# Editing a minibinder against Edwardsiella MsrB

A loop tryptophan, with two prolines and two arginines for company, marks the binding site on this target, the peptide methionine sulfoxide reductase MsrB from Edwardsiella. Every structure and binding effect described here is a computed prediction, not a measurement.

Target sequence: MAKENHSLSPPQLTEMQRYVTHERGTEPPFSGKLLYNQQEGIYHCLCCNSPLFYSDSKYESGCGWPSFFRPYQPDAIRYLDDHSHHMRRTEIRCAHCDAHLGHLFADGPAPTGERYCVNSAALHFHAAADDSWTAG

Starting minibinder: QIDFLYLYENMDFEEAEDFIKENFPKYKLSKKQKEFLKSILGSKKFNMSYYFDFIEFLEFLKKQ

A model of the two together, with the target as the first chain:
């Protein structure tokens, strides 16, 4: 359709967006443009525009980063072991383009018990109501 | 270099604010970031999720 995402140019990455997606960095807590976004829609990978999360899986975790309890579909996310700082975490990346998103934790809500803790700077939000796009 | 577990277990908010001012003097904590530190360092029990959140913020500060 004429409004589909293929007509969107990839956004120019800010320094923070590049730091997150290409250098595996983490934005500071409570800094993200999409942190408190409550609009209905789909969160896409900022780098390749693949869908990553529906808005209905976003919840307020209180942690200072966008949090989701379920991916858009099972193969949207790539999972990697992360042993930094003498502890084990699960890094999450876009399965399509390998952009760094954040980390997965087991302290999430029902139904999954999972928390996908995602940098706003890795996301490109498509609002259902007005068909707008917001880079995080 | 930085022992994040030691810092998390042994600092309250005021000590963390002082630590950040001393070690990252050009960074200004926002109001929300101060509230964040108060919340995660105010727990009486070790909270693994809060510990990870603390690490993520300190890693960002180190990369400034």
């Amino acid at each position: 359709m004429a409004k589909e995402n293929h007509s969107l140019s990839p956004p120019q990455l800010t320094e923070m967006q590049r730091y997150v997606t290409h250098e595996r960095g983490t934005e500071p807590p409570f800094s993200g443009k999409l942190l408190y976004n409550q609009q209905e829609g789909i969160y896409h990978c900022l780098c390749c525009n693949s869908p990553l999360f529906y808005s209905d899986s976003k919840y307020e975790s209180g942690c200072g980063w966008p949090s989701f309890f379920r991916p858009y579909q099972p193969d949207a996310i790539r999972y990697l072991d992360d042993h930094s700082h003498h502890m084990r975490r699960t890094e999450i990346r876009c399965a399509h383009c390998d952009a760094h998103l954040g980390h997965l934790f087991a302290d999430g809500p029902a139904p999954t018990g999972e928390r996908y803790c995602v940098n706003s700077a890795a996301l490109h939000f498509h609002a259902a109501a007005d068909d707008s796009w917001t880079a995080g | 270099q930085i022992d994040f577990l030691y810092l998390y277990e042994n600092m309250d908010f005021e000590e963390a604010e002082d630590f950040i001012k001393e070690n990252f003097p050009k960074y200004k904590l926002s109001k929300k970031q101060k509230e964040f530190l108060k919340s995660i360092l105010g727990s009486k029990k070790f909270n693994m999720s809060y510990y990870f959140d603390f690490i993520e913020f300190l890693e960002f500060l180190k990369k400034q």

The 64-residue binder meets the target mainly through helix 4, with help from helices 1 and 3. Most of the target surface it covers is loop, including Trp65, the stretch from Thr26 to Phe30, and His85 and Met87. Each mutant is compared with the parent, the best design up to that point.

## Ile55→Val

Ile55, in binder helix 4, rests against target His85 and Met87. With valine, predicted binding is much stronger, and the mutant becomes the parent. Val55 touches only His85, while binder Ser49 gains contact with target Phe105. Removing one carbon may let the helix settle more comfortably.

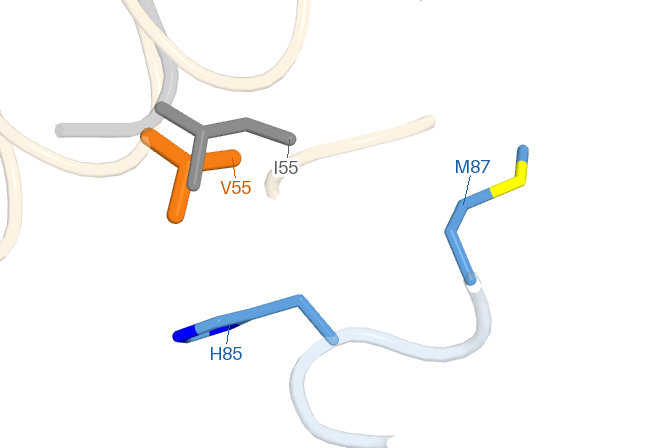
Ile55→Val, with the old side chain gray, the new one orange, and target His85 and Met87 blue. Throughout, dashed lines are the polar contacts of just the one model drawn; only those that persist from model to model count as bonds in the text.

## Asp53→His

Asp53, in the same helix, lies against target Trp65. Histidine comes out ahead in the prediction and is carried forward. It keeps that contact, reaches target Phe105 and hydrogen-bonds to target Arg115. A ring with polar nitrogens plausibly suits this mix of aromatic and charged neighbors.

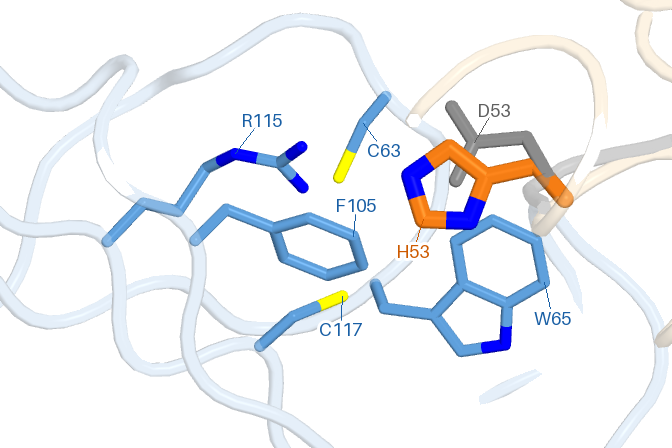
Asp53→His among target Trp65, Phe105 and Arg115.

## Glu56→Tyr

The parent's Glu56, also in helix 4, touches target Thr26. Tyrosine ranks far worse, so glutamate stays. The mutant cannot be placed reliably on the target, leaving its contacts unknown. A bulky, neutral ring may fit poorly near the positive charge of target Arg89.

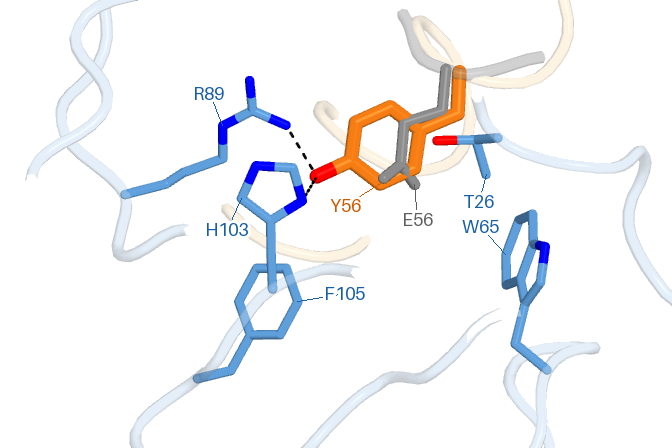
Glu56→Tyr with target Thr26, Trp65 and Arg89.

## Met48→Lys

Early in helix 4, binder Met48 meets target Met87. Predicted binding is about the same with lysine, and the parent is kept. Lys48 hydrogen-bonds to the backbone of target Arg88, perhaps an even trade for the lost nonpolar contact.

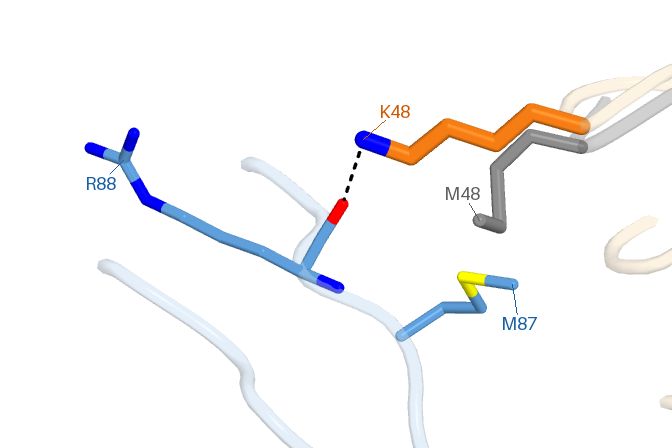
Met48→Lys beside target Met87 and Arg88.

## Lys63→Asn

At the other end of that helix, Lys63 touches target Tyr19 and forms a salt bridge with target Glu23. The edit is computed to be roughly neutral and is not adopted. Asparagine retains only the Tyr19 contact, suggesting that the salt bridge adds little, as is common for ion pairs exposed to water.

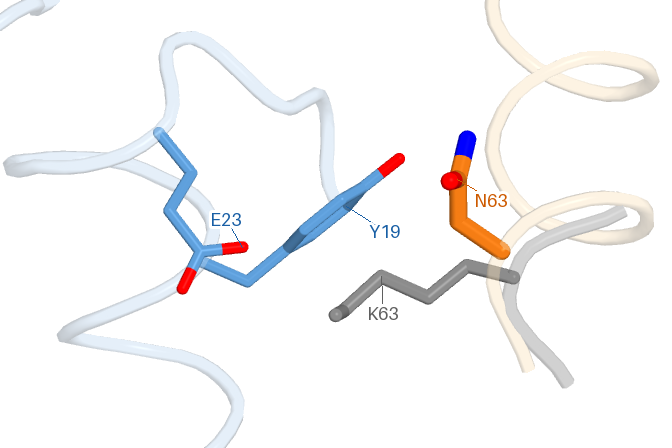
Lys63→Asn near target Tyr19 and Glu23.

## Phe36→Ile

From helix 3, binder Phe36 nestles against target Pro29, Phe30 and Trp65. Isoleucine brings a large predicted loss and is dropped. No dependable arrangement of the complex emerges. Both side chains are hydrophobic, but a broad, flat one probably spans these target rings better than a branched one.

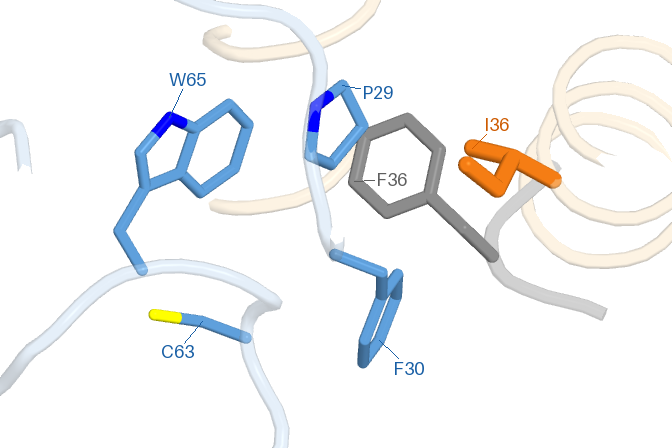
Phe36→Ile with target Pro29, Phe30 and Trp65.

## Tyr27→Ile

Tyr27 sits in a binder loop and only grazes target Pro28. The mutant comes out far behind in the prediction, so tyrosine remains. Isoleucine has no consistent target contact, and binder Gln33 loses its hydrogen bond to the backbone of target Pro29. Tyrosine's own contact hardly explains so large an effect; it may instead support the binder's local shape.

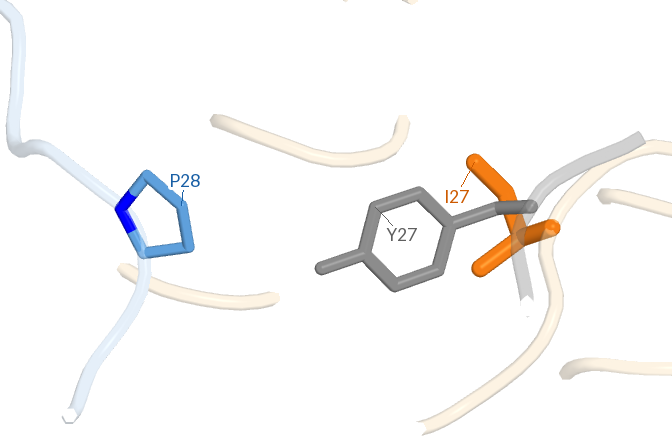
Tyr27→Ile and target Pro28.

## Phe52→Tyr

Phe52, in binder helix 4, fits among target Met87, Arg89 and Phe105. Adding a hydroxyl is computed to be unfavorable, and the parent stands. Tyrosine keeps those partners and hydrogen-bonds to the backbone of target Arg88, but binder Ser49 loses touch with Phe105. The new bond may not repay the cost of taking the hydroxyl out of water and making room for it.

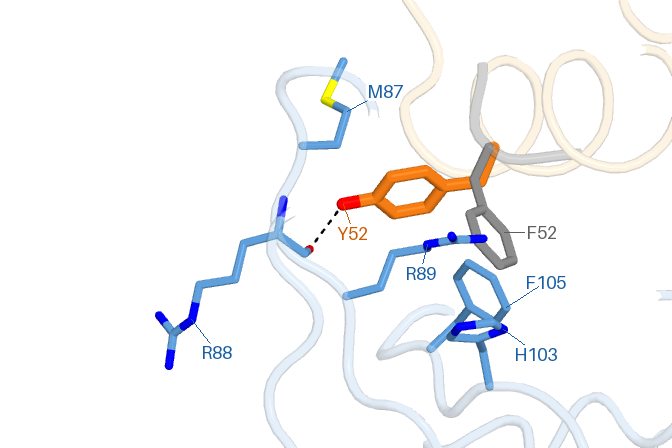
Phe52→Tyr amid target Met87, Arg88, Arg89 and Phe105.

## Phe60→Leu

Farther along helix 4, Phe60 leans on target Met16 and Pro28. Predicted binding is much weaker with leucine, which is not kept. The mutant's position on the target is uncertain. Bridging those residues probably takes the reach and flat face of a ring.

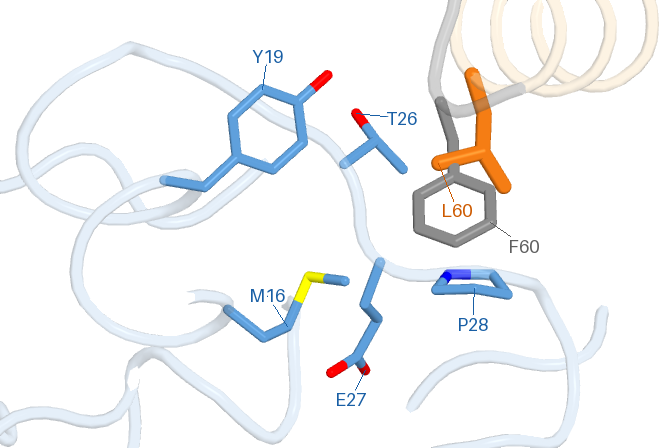
Phe60→Leu with target Met16, Tyr19 and Pro28.

## Glu56→Asp

This edit shortens binder Glu56, which contacts target Thr26, by one carbon. The result is a predicted gain, and the mutant becomes the parent. Asp56 still touches Thr26 and forms a salt bridge with target Arg89, while binder Phe52 adds contact with target Arg88. Glutamate makes that bridge in the starting design but lacks it after the edits at 55 and 53, so the shorter acid may better match how the helix now sits.

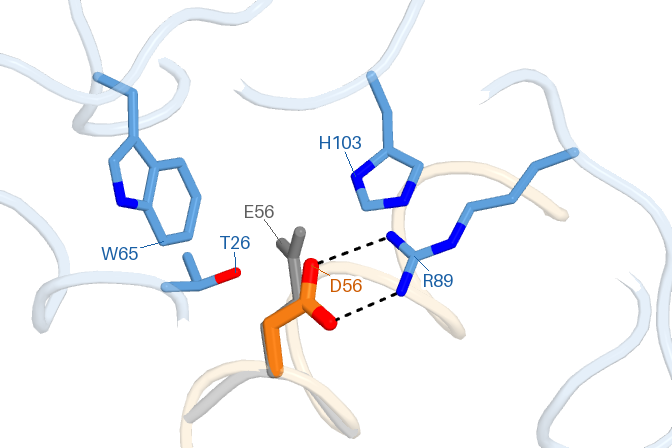
Glu56→Asp alongside target Thr26, Trp65 and Arg89.

## Phe57→Tyr

Binder Phe57, in helix 4, covers target Pro28 and Pro29. Tyrosine ranks much worse and is set aside. It touches both prolines too; elsewhere, binder Ser49 gains a hydrogen bond to target Arg115 and binder Phe52 loses target Arg88. These shifts do not clearly explain the size of the loss, though the hydroxyl may be hard to accommodate.

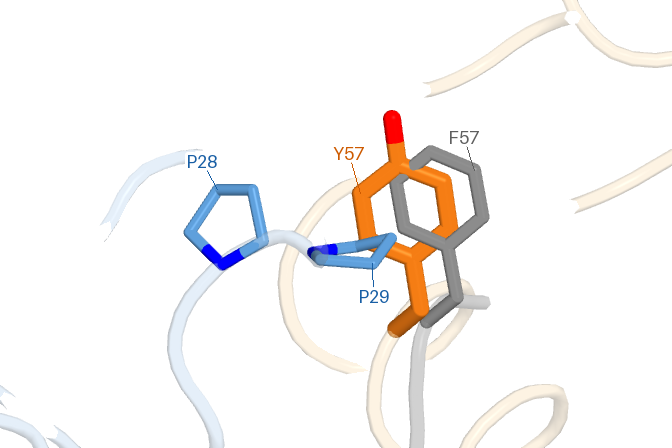
Phe57→Tyr beside target Pro28 and Pro29.

## Phe57→Val

Here valine replaces the same binder ring over target Pro28 and Pro29. The predicted loss is large, and Phe57 stays. The modelled complex is too uncertain for reading contacts. With tyrosine also disfavored, the prolines seem to prefer an unadorned aromatic ring.

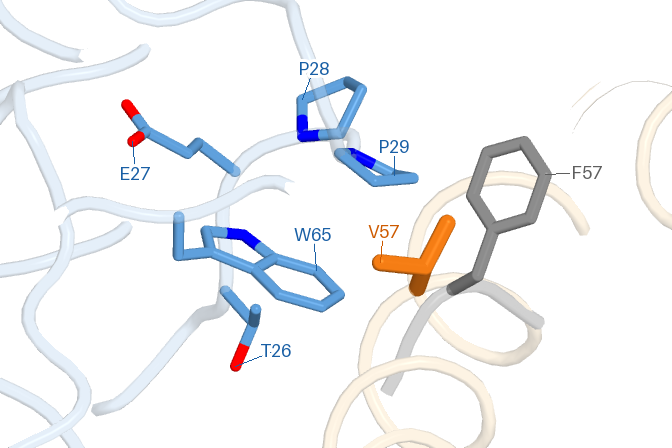
Phe57→Val with target Pro28, Pro29 and Trp65.

## Tyr51→Glu

Tyr51, in binder helix 4, hydrogen-bonds to the backbone of target His85 and lies against target Met87. Glutamate is computed to be strongly unfavorable and is discarded. No trustworthy placement results. A charged carboxylate offers neither a ring nor a hydrogen-bond donor, so it probably fills neither of tyrosine's roles.

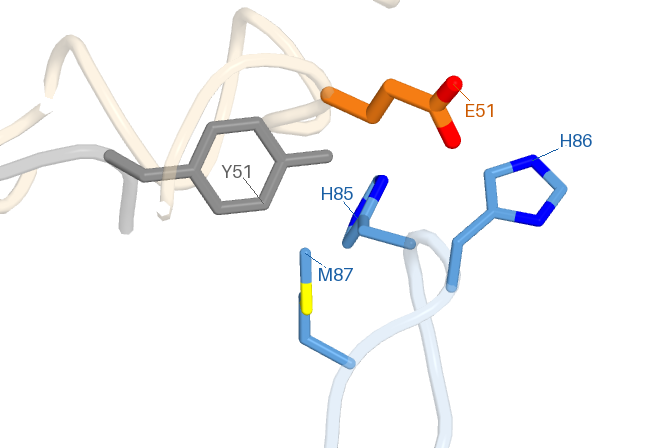
Tyr51→Glu, overlaid on the parent's pose, with target His85, His86 and Met87.

## Phe52→Val

Binder Phe52 now contacts target Met87, Arg88, Arg89 and Phe105. Valine comes out behind in the prediction, leaving the parent unchanged. It keeps all but Arg88, yet other contacts shift. Binder Phe46 leaves Met87, binder Val55 moves from target His85 to Met87, and binder Glu59 loses its hydrogen bond to His85. Binder Leu5 and Lys63 pick up target His86 and Glu23, respectively. The interface may be rearranging around a space that valine underfills.

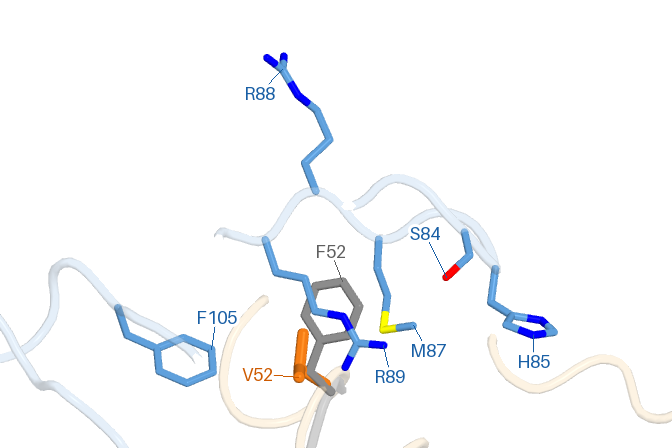
Phe52→Val among target His85, Met87, Arg88, Arg89 and Phe105.

## Tyr51→Trp

This edit enlarges binder Tyr51, the partner of target Met87 and the His85 backbone. Predicted binding is weaker, so tyrosine is retained. Tryptophan touches both residues but lacks the hydrogen bond. Its loss is milder than glutamate's, suggesting that tyrosine's ring and hydroxyl each contribute.

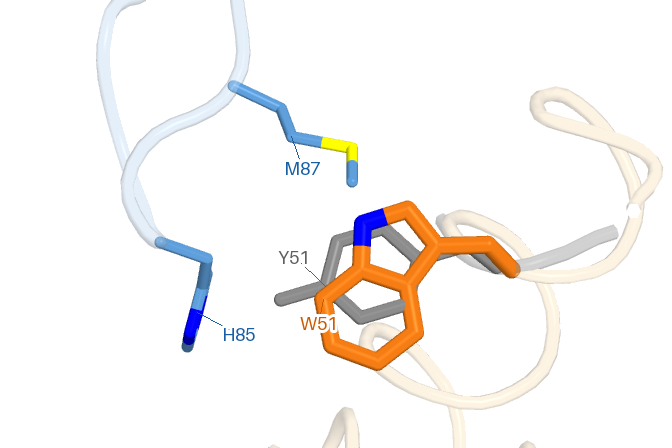
Tyr51→Trp next to target His85 and Met87.

## Asp56→Gly

Binder Asp56 touches target Thr26 and pairs with target Arg89. Glycine ranks far worse and is not carried forward. It only brushes Thr26, and the salt bridge disappears. New links from binder Ser49 to target Arg115 and binder Lys63 to target Glu23 apparently cannot compensate. Glycine may also loosen the helix, and the variants here together point to a compact acid.

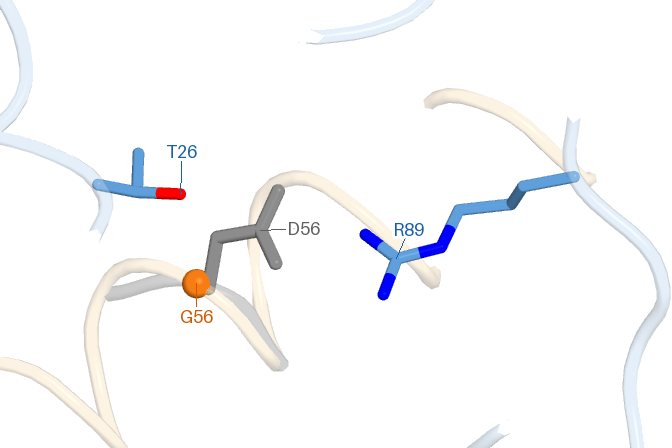
Asp56→Gly with target Thr26 and Arg89.

## Phe60→Pro

Proline replaces binder Phe60, which spans target Met16 and Pro28. The mutant falls far behind in the prediction, and the parent is kept. Pro60 meets target Tyr19 and Thr26 instead. Elsewhere, the binder gains contacts at target Cys63 and Trp65 but loses some at Pro28, Pro29 and His85. Like leucine, proline lacks an aromatic face, and it may distort the helix as well.

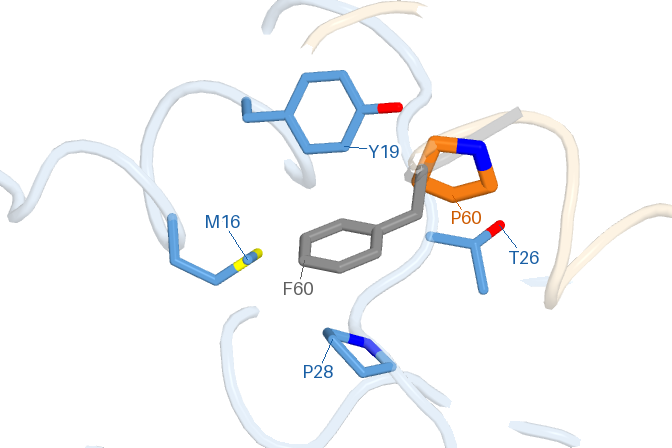
Phe60→Pro with target Met16, Tyr19, Thr26 and Pro28.

## Ile55→Val + Asp53→His + Glu56→Asp

The best design combines these three edits in helix 4. It ranks far better than the start, and its interface is predicted with confidence.

Final sequence: QIDFLYLYENMDFEEAEDFIKENFPKYKLSKKQKEFLKSILGSKKFNMSYYFHFVDFLEFLKKQ

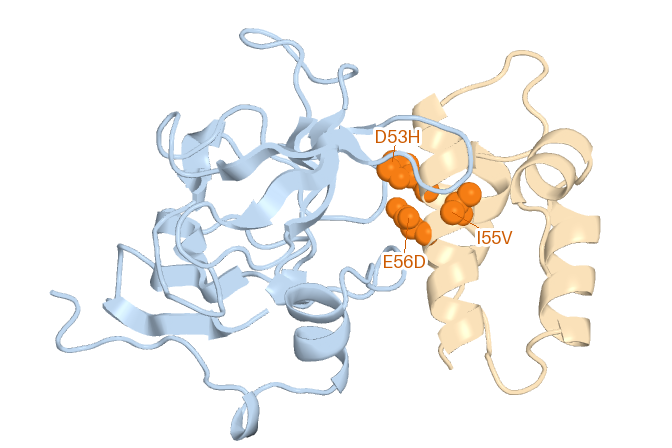
The whole final complex, with the target pale blue, the binder pale orange, and side chains that differ from the start as orange spheres.

## What this target wants from a binder

The predictions favor phenylalanine at binder positions 36, 57 and 60, around target Pro28 and Pro29, and at 52, against target Met87, Arg89 and Phe105. At binder position 51 they favor tyrosine, which combines packing with a backbone hydrogen bond. They also prefer a small hydrophobic valine at 55 by target His85, a polar histidine ring at 53 by target Trp65 and Arg115, and a short acid at 56 facing target Arg89.

Binder positions 48 and 63 each tolerate the one alternative tried. The predictions argue against swapping the interface rings for nonaromatic side chains, adding hydroxyls at 52 or 57, enlarging 51, or removing the acid at 56. They also favor keeping binder Tyr27, even though it scarcely reaches the target.